# Editing a minibinder against a Flavobacteriales G domain-containing protein

Target, a G domain-containing protein from Flavobacteriales (possibly a single domain of it): MKKILIVKGVSDAGKSTIINQVNDWVLANYTNTNTITIEGNGVDRYGYIQVGRFRIGFISEGDTYEHVKLRLDELHLLDCDVIVCASRTRLSSFTAVWEFINLHNTVRLTYLHRFINVFFPANTPQTDLVVKELQTWLTGLEKL

Starting design, a 63-residue minibinder: QIIMLIILDDINEINHGIIFVLNFMLAHSSSPEEKEIIKSLRKKTKELKALNDKLYEEVKKQQ

The predicted pose of the binder on its target:
Amino acid sequence: MKKILIVKGVSDAGKSTIINQVNDWVLANYTNTNTITIEGNGVDRYGYIQVGRFRIGFISEGDTYEHVKLRLDELHLLDCDVIVCASRTRLSSFTAVWEFINLHNTVRLTYLHRFINVFFPANTPQTDLVVKELQTWLTGLEKL
Amino acid sequence: QIIMLIILDDINEINHGIIFVLNFMLAHSSSPEEKEIIKSLRKKTKELKALNDKLYEEVKKQQ
């Protein structure tokens, strides 16, 4: 069973900062990692990390429909076991995420989906709780 | 108001989730009667989603 974890929030809610922190945490807390950056500059990251036999895809920019749609489709074709992405709260990237969920889960549940909501600006205590929640979802993957 | 917009966004996510579950149930139903009930629920949920969009835009105009 694959997973898609969606950090959902308004523009400037710190979605990319949260996802990038989780990306850094995976690199710091797992050995035997191989990172492929498909696009990005350290602020907007797109690619995957191979952790043993598991592939974790990351899309830290989540504002536009076209970018999120394209990148989700590419990470699916790359056989990512877990996708961590960002989404707006309505329309645009939110639509792209729901199209992806409906496409892959209507006939068979390919991806378990979880929305993790961010309501406040980055660098608040809520931001740390969201990072910890994502880390919890990603803990122990090497043991499966 | 910002709080109302947050609540409307939460309701919108719930409505999308309901439509997803109803689509899944419809694809796996073998009962014509069950299918018709599922389709009716989906139609009503889409109507709620449209009203949520409308209310969201009205609240946003007052910002």

The site centres on a target helix bearing Phe94, Trp98, Ile101, Asn102 and Asn105, beside strands carrying Lys8, His113 and Phe115. Target loops add Thr89 and Arg90 before the helix, Thr106, Val107 and Leu109 after it, and Phe119 further along the chain. The binder lays its first helix across this surface, while its second reaches target Arg90.

Every structure and every verdict on binding here comes from computation, not measurement. Each step edits the working design, meaning the best binder so far.

## 1. Asn12 and Gly17

Binder Asn12 rests against target Arg90, and Gly17 only grazes target Trp98. What happens on changing asparagine 12 to methionine and glycine 17 to arginine?

Result: The pair is predicted to improve binding, and both edits enter the working design. Met12 still lies against Arg90, Arg17 hardly reaches Trp98, and binder Asn23 gains a hydrogen bond to target Asn102. Both new residues favor helices more than the old ones, which may help, but neither can be credited alone.

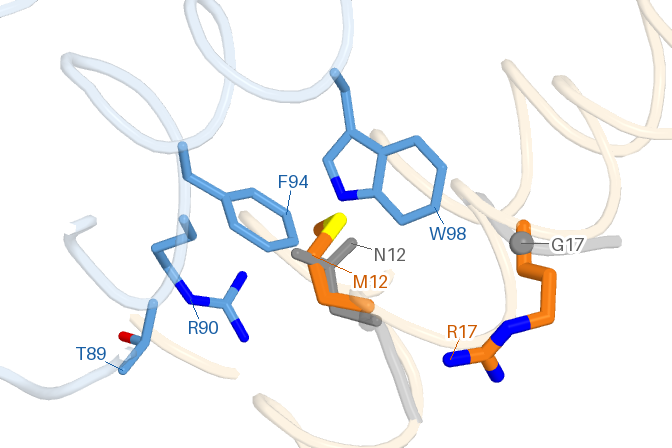
Asparagine 12 to methionine and glycine 17 to arginine, with old side chains gray, new ones orange, and target Thr89, Arg90, Phe94 and Trp98 blue. Here and below, any dashes link polar atoms that lie close in one sampled model; the text goes by what most predictions agree on, which may be fewer bonds.

## 2. Ile19

Ile19, in the binder's first helix, has no lasting contact with the target. Does changing isoleucine 19 to valine matter?

Result: Predicted binding is about the same, so Ile19 stays. Valine does not engage the target either, which probably explains why trimming one carbon matters so little.

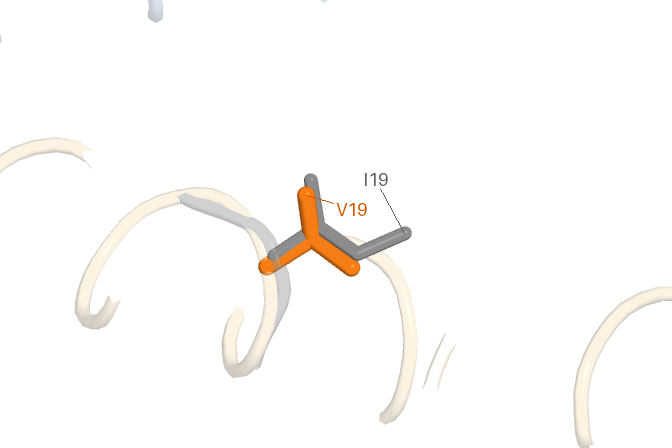
Isoleucine 19 to valine, with no target residue near enough to draw.

## 3. Lys49

Lys49, in the binder's second helix, also lacks a consistent target partner. What comes of changing lysine 49 to isoleucine?

Result: This edit is predicted to improve binding and is carried forward. Ile49 forms no persistent target contact, so the contacts do not explain the gain. An effect on the binder's own packing is one possibility.

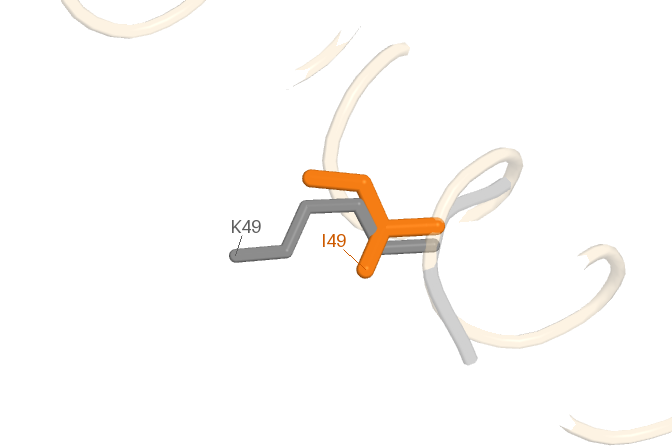
Lysine 49 to isoleucine, with no target residue close enough to show.

## 4. Arg17 and Leu51

In the working design, Arg17 now leans on target Trp98, while Leu51 in the second helix has no regular target contact. How does the binder fare on changing arginine 17 to methionine and leucine 51 to glutamate?

Result: Binding is predicted to improve, and both edits are kept. Met17 touches target His113 as well as Trp98, while Glu51 stays off the interface. A flexible, nonpolar chain plausibly suits these rings, though its effect cannot be separated from that of Glu51.

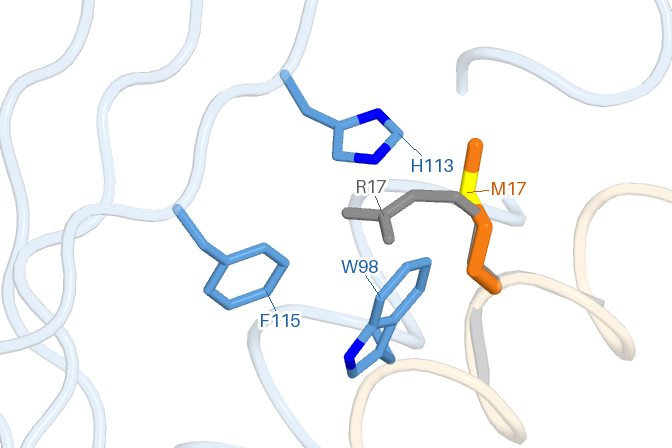
Arginine 17 to methionine, beside target Trp98, His113 and Phe115.

## 5. Met12

Binder Met12 now sits against target Arg90 and Phe94. What is the effect of changing methionine 12 to aspartate?

Result: The edit is predicted to impair binding severely and is dropped. Asp12 forms a salt bridge with Arg90 but leaves Phe94, which binder Glu13 now touches. The new charge pair apparently cannot repay the loss of methionine's nonpolar packing and helical preference.

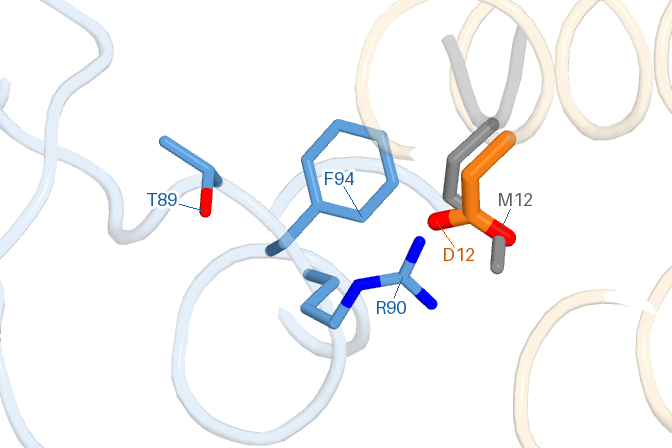
Methionine 12 to aspartate, near target Thr89, Arg90 and Phe94.

## 6. Ala27

Late in the binder's first helix, Ala27 touches target Thr106. What does changing alanine 27 to serine do?

Result: It leaves predicted binding essentially level, and alanine remains. The added hydroxyl makes a hydrogen bond to the backbone of Thr106, perhaps gaining only about as much as it gives up in bonds to water.

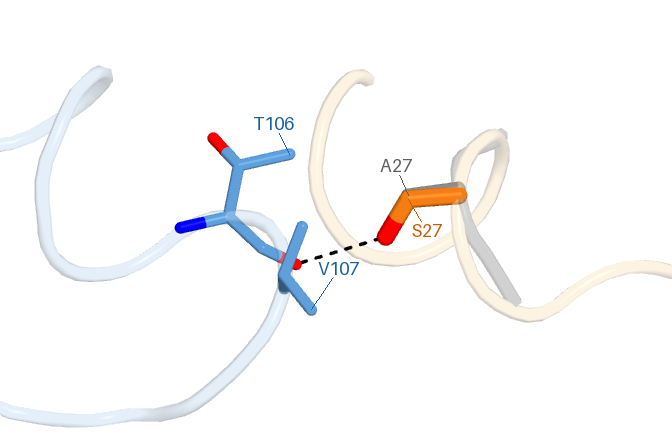
Alanine 27 to serine, beside target Thr106 and Val107.

## 7. Asp9 and Met17

Binder Asp9 nestles against target Thr89, hydrogen-bonds to it and forms a salt bridge with target Arg90. Met17 contacts target Trp98 and His113. What follows from changing aspartate 9 to glutamate and methionine 17 to tryptophan?

Result: Together they are predicted to impair binding, and neither is kept. Glu9 holds Thr89 but loses the salt bridge, and Trp17 touches only Trp98. Arg90 gains a salt bridge to binder Glu57 but loses packing with binder Met12 and hydrogen bonds to binder Asn52 and the Leu8 backbone. The longer acid may unsettle this network, although the bulky tryptophan could also contribute.

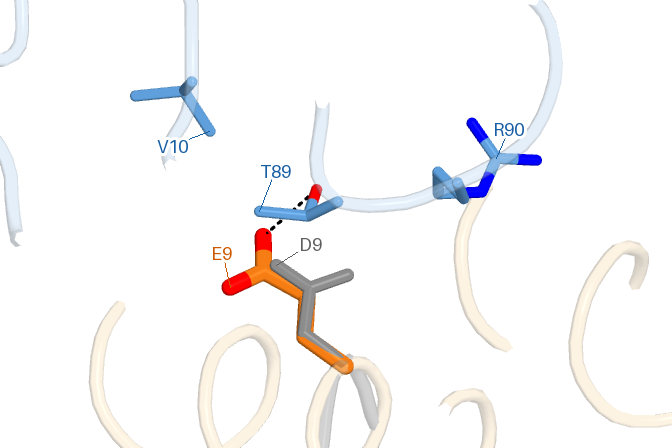
Aspartate 9 to glutamate, with target Val10, Thr89 and Arg90.

## 8. Met12 and Asn52

Target Arg90 lies against binder Met12 and hydrogen-bonds to Asn52 of the binder's second helix. Met12 also touches target Phe94. What about changing methionine 12 to asparagine and asparagine 52 to histidine?

Result: This combination is predicted to impair binding, so the working design stands. Asn12 keeps Arg90 and bonds to the backbone of target Thr89 but misses Phe94, while His52 merely brushes Arg90. Lost packing at 12, the lost hydrogen bond at 52, or both could be responsible.

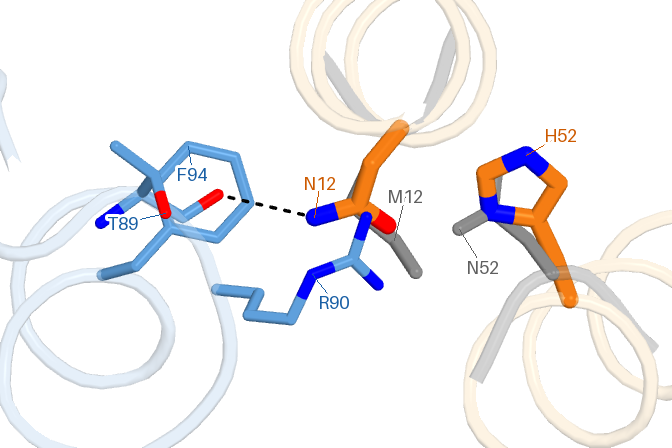
Methionine 12 to asparagine and asparagine 52 to histidine, with target Thr89, Arg90 and Phe94.

## 9. Phe20 and Asn23

Binder Phe20 sits among target Trp98, Ile101, Asn102, Asn105 and His113. One turn along, Asn23 hydrogen-bonds to Asn102. How does the design respond to changing phenylalanine 20 to isoleucine and asparagine 23 to methionine?

Result: The edits are predicted to impair binding greatly and are discarded. The variant cannot be placed reliably on the target, so its contacts are unknown. Isoleucine probably covers less of this patch than a broad ring, and methionine is a poor hydrogen-bonding substitute for an amide.

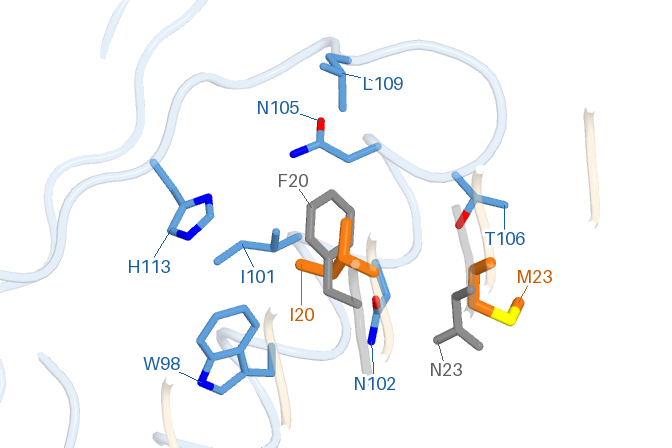
Phenylalanine 20 to isoleucine and asparagine 23 to methionine, with target residues including Trp98, Ile101, Asn102 and His113.

## 10. Ile6 and Asp9

Early in the binder's first helix, Ile6 touches target Phe119, and Asp9 makes polar bonds with target Thr89 and Arg90. What happens on changing isoleucine 6 to methionine and aspartate 9 to leucine?

Result: Predicted binding is heavily impaired, and both edits are dropped. Met6 retains Phe119. Leu9 touches Thr89 and Arg90 but offers neither hydrogen bond nor charge, and Arg90 again trades binder Leu8, Met12 and Asn52 for Glu57. The same rearrangement in step 7 suggests that Asp9 organizes this region, although neither step edits it alone.

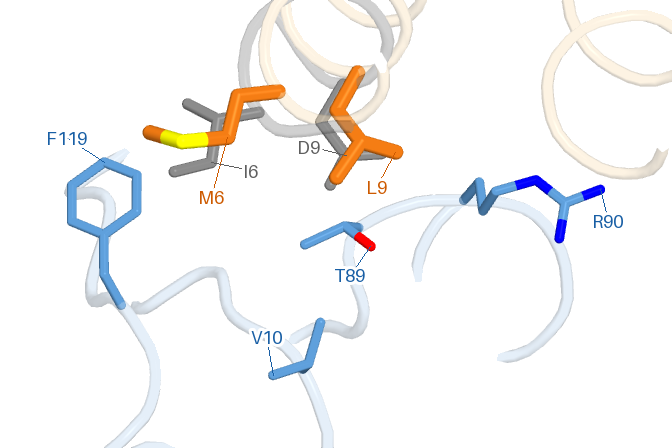
Aspartate 9 to leucine and isoleucine 6 to methionine, with target Val10, Thr89, Arg90 and Phe119.

## 11. Met17

Binder Met17 spans target Trp98 and His113. Does changing methionine 17 to leucine make a difference?

Result: Little change in binding is predicted, and methionine stays. Leu17 keeps Trp98 and lets go of His113, suggesting that a medium-sized nonpolar chain against the tryptophan is enough here.

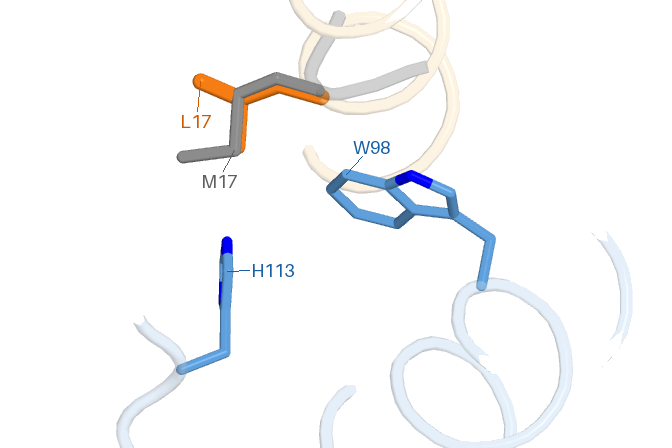
Methionine 17 to leucine, beside target Trp98 and His113.

## 12. His28

At the far end of the binder's first helix, His28 rests on target Val107 and hydrogen-bonds to its backbone. What comes of changing histidine 28 to asparagine?

Result: Asparagine is predicted to impair binding and is not adopted. It bonds to the backbone of target Thr106 instead and leaves Val107. Histidine's ring likely suits this loop because it supplies packing surface along with a hydrogen bond.

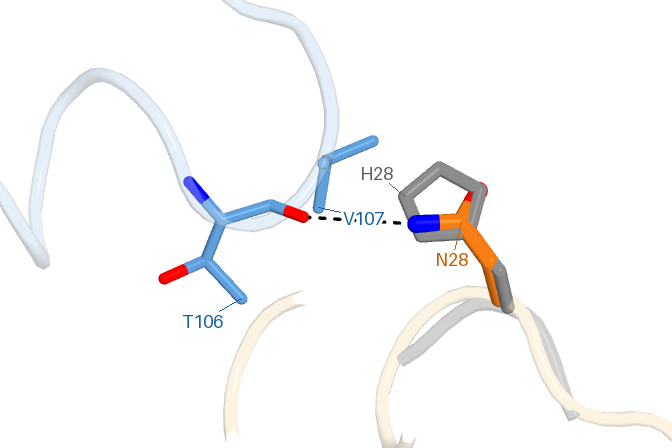
Histidine 28 to asparagine, near target Thr106 and Val107.

## 13. Glu13

Binder Glu13 forms a salt bridge with target Lys8 and touches target Phe115. What is the effect of changing glutamate 13 to phenylalanine?

Result: Predicted binding holds roughly steady, so Glu13 remains. Phe13 lies against target Lys8, Phe94, Trp98 and Phe115, while the salt bridge disappears and binder Met17 loses target His113. The wider aromatic packing seems to balance those losses.

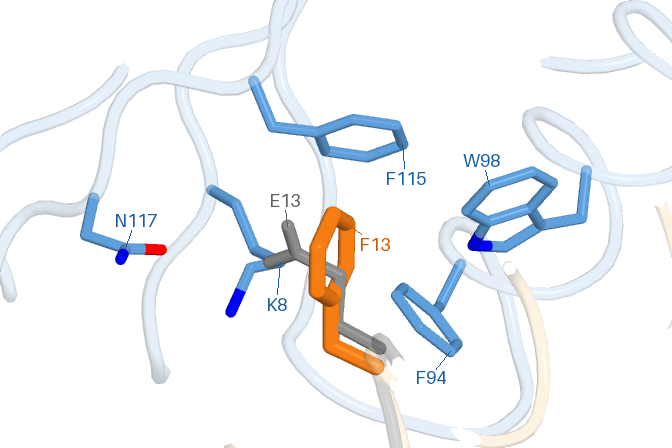
Glutamate 13 to phenylalanine, among target Lys8, Phe94, Trp98, Phe115 and Asn117.

## 14. Asn52 and Asp53

The binder's second helix meets target Arg90 with a hydrogen bond from Asn52 and a salt bridge from Asp53. What about changing asparagine 52 to glutamate and aspartate 53 to isoleucine?

Result: The pair is predicted to impair binding sharply and is rejected. No trustworthy arrangement of the complex emerges, so new contacts cannot be read. Possibly Arg90 needs precisely placed partners, and an acid shifted by one position cannot stand in.

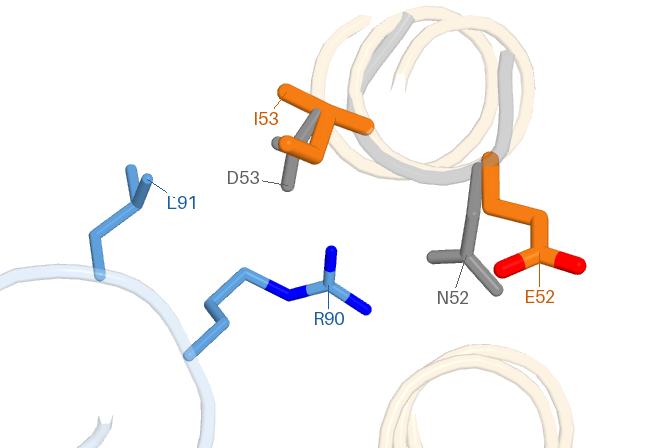
Asparagine 52 to glutamate and aspartate 53 to isoleucine, overlaid on the earlier design's pose, with target Arg90 and Leu91.

## 15. Ile6 and Phe20

Binder Ile6 contacts target Phe119, and Phe20 covers the patch around target Trp98 and Ile101. What follows from changing isoleucine 6 to lysine and phenylalanine 20 to threonine?

Result: These edits are predicted to impair binding and are left out. Lys6 still reaches Phe119. Thr20 keeps target Trp98 and Asn102 but loses Ile101, Asn105 and His113, and binder Met12 slips off target Arg90. The smaller footprint at 20 is a likely cause, consistent with step 9, though lysine may share the cost.

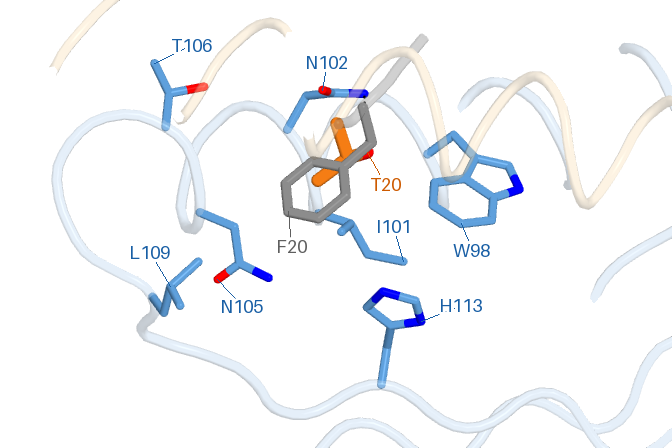
Phenylalanine 20 to threonine, with target residues including Trp98, Ile101, Asn102, Asn105 and His113.

## 16. Asn23

Binder Asn23 hydrogen-bonds to target Asn102. Does changing asparagine 23 to aspartate matter?

Result: Aspartate is predicted to impair binding, so asparagine stays. Asp23 loses the bond and only skims target Thr106. The two side chains have similar shapes, but aspartate is charged and cannot donate a hydrogen bond, which may explain the preference.

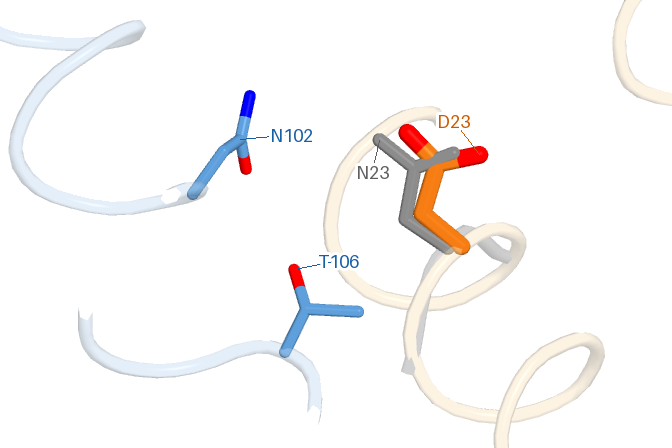
Asparagine 23 to aspartate, near target Asn102 and Thr106.

## 17. Glu13 and Asn52

Binder Glu13 engages target Lys8 and Phe115, while Asn52 bonds to target Arg90. How does the design fare on changing glutamate 13 to valine and asparagine 52 to proline?

Result: A large impairment of binding is predicted, and neither edit survives. The modelled complex is too uncertain to assign contacts. Proline lacks the backbone NH that a helix uses and may distort the second helix. Valine also removes the salt bridge without supplying a ring's packing.

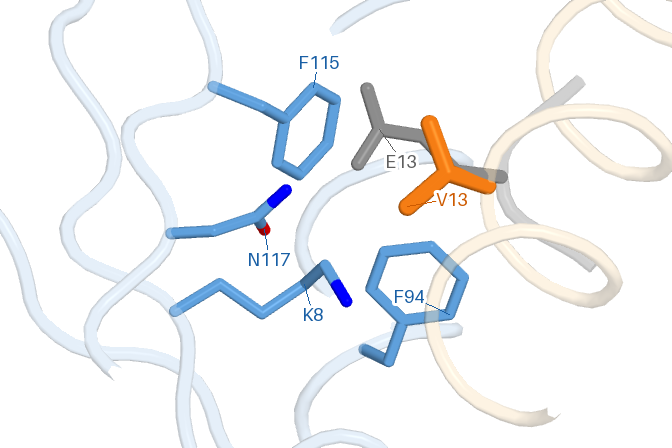
Glutamate 13 to valine, with target Lys8, Phe94, Phe115 and Asn117.

## 18. Glu13 and Ala27

Binder Glu13 pairs with target Lys8 and touches Phe115, and binder Ala27 meets target Thr106. What happens on changing glutamate 13 to tyrosine and alanine 27 to valine?

Result: Binding is predicted to stay much the same, and the working design is unchanged. Tyr13 lies against target Trp98 and Phe115, and Val27 adds target Val107. These gains may offset the loss of the salt bridge and of binder Ile6's contact with target Phe119.

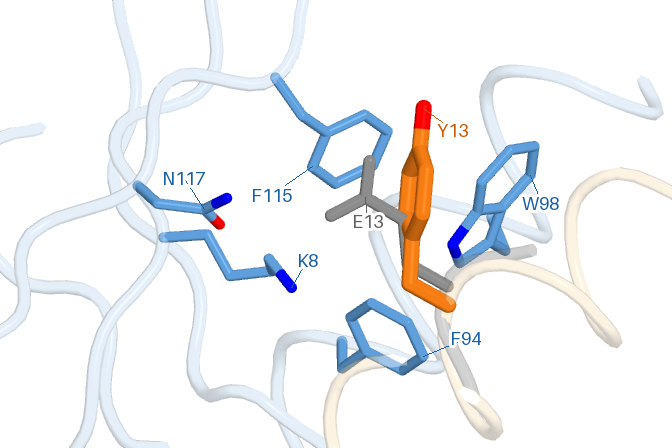
Glutamate 13 to tyrosine, among target Lys8, Phe94, Trp98, Phe115 and Asn117.

## The final design

The best design overall is the one reached in step 4: QIIMLIILDDIMEINHMIIFVLNFMLAHSSSPEEKEIIKSLRKKTKELIAENDKLYEEVKKQQ

It differs from the start at Met12, Met17, Ile49 and Glu51. Together these edits are predicted to improve binding greatly, and the interface is modelled with confidence.

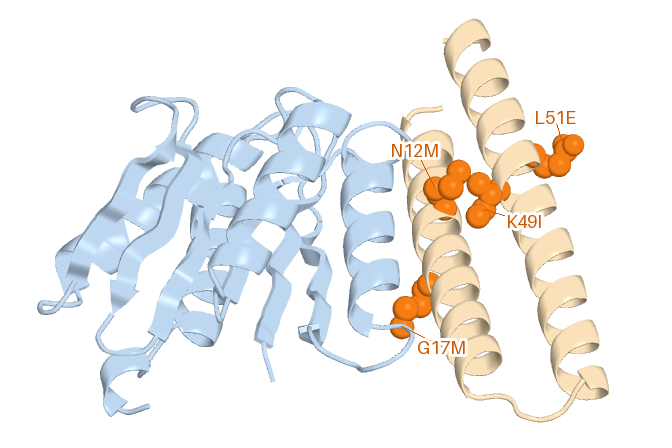
The whole final complex, with the target pale blue, the binder pale orange and side chains that differ from the start as orange spheres.

## What this target wants from a binder

Around target Thr89 and Arg90, the predictions favor short polar side chains: binder Asp9, Asn52 and Asp53, supported by the Leu8 backbone and Tyr56 packing. Every step replacing one of those short residues fares worse, though each includes a second edit.

Along target Phe94 and Trp98, they favor nonpolar binder surface: methionine at 12, methionine or leucine at 17, and phenylalanine at 20. Position 13 accepts glutamate or an aromatic ring. Further along, they favor a neutral amide at 23 for target Asn102 and histidine at 28 for target Val107, while 27 tolerates several small residues. Binder His16 and Phe24 also line the interface but are untested, and Ile6 is never edited alone. Away from the target, isoleucine is preferred to lysine at 49.

The predictions argue against aspartate at 12 or 23 and, less directly, against shrinking Phe20, disturbing the partners of target Arg90 or putting proline in the second helix. They give no reason to trade existing packing for a new hydrogen bond or salt bridge.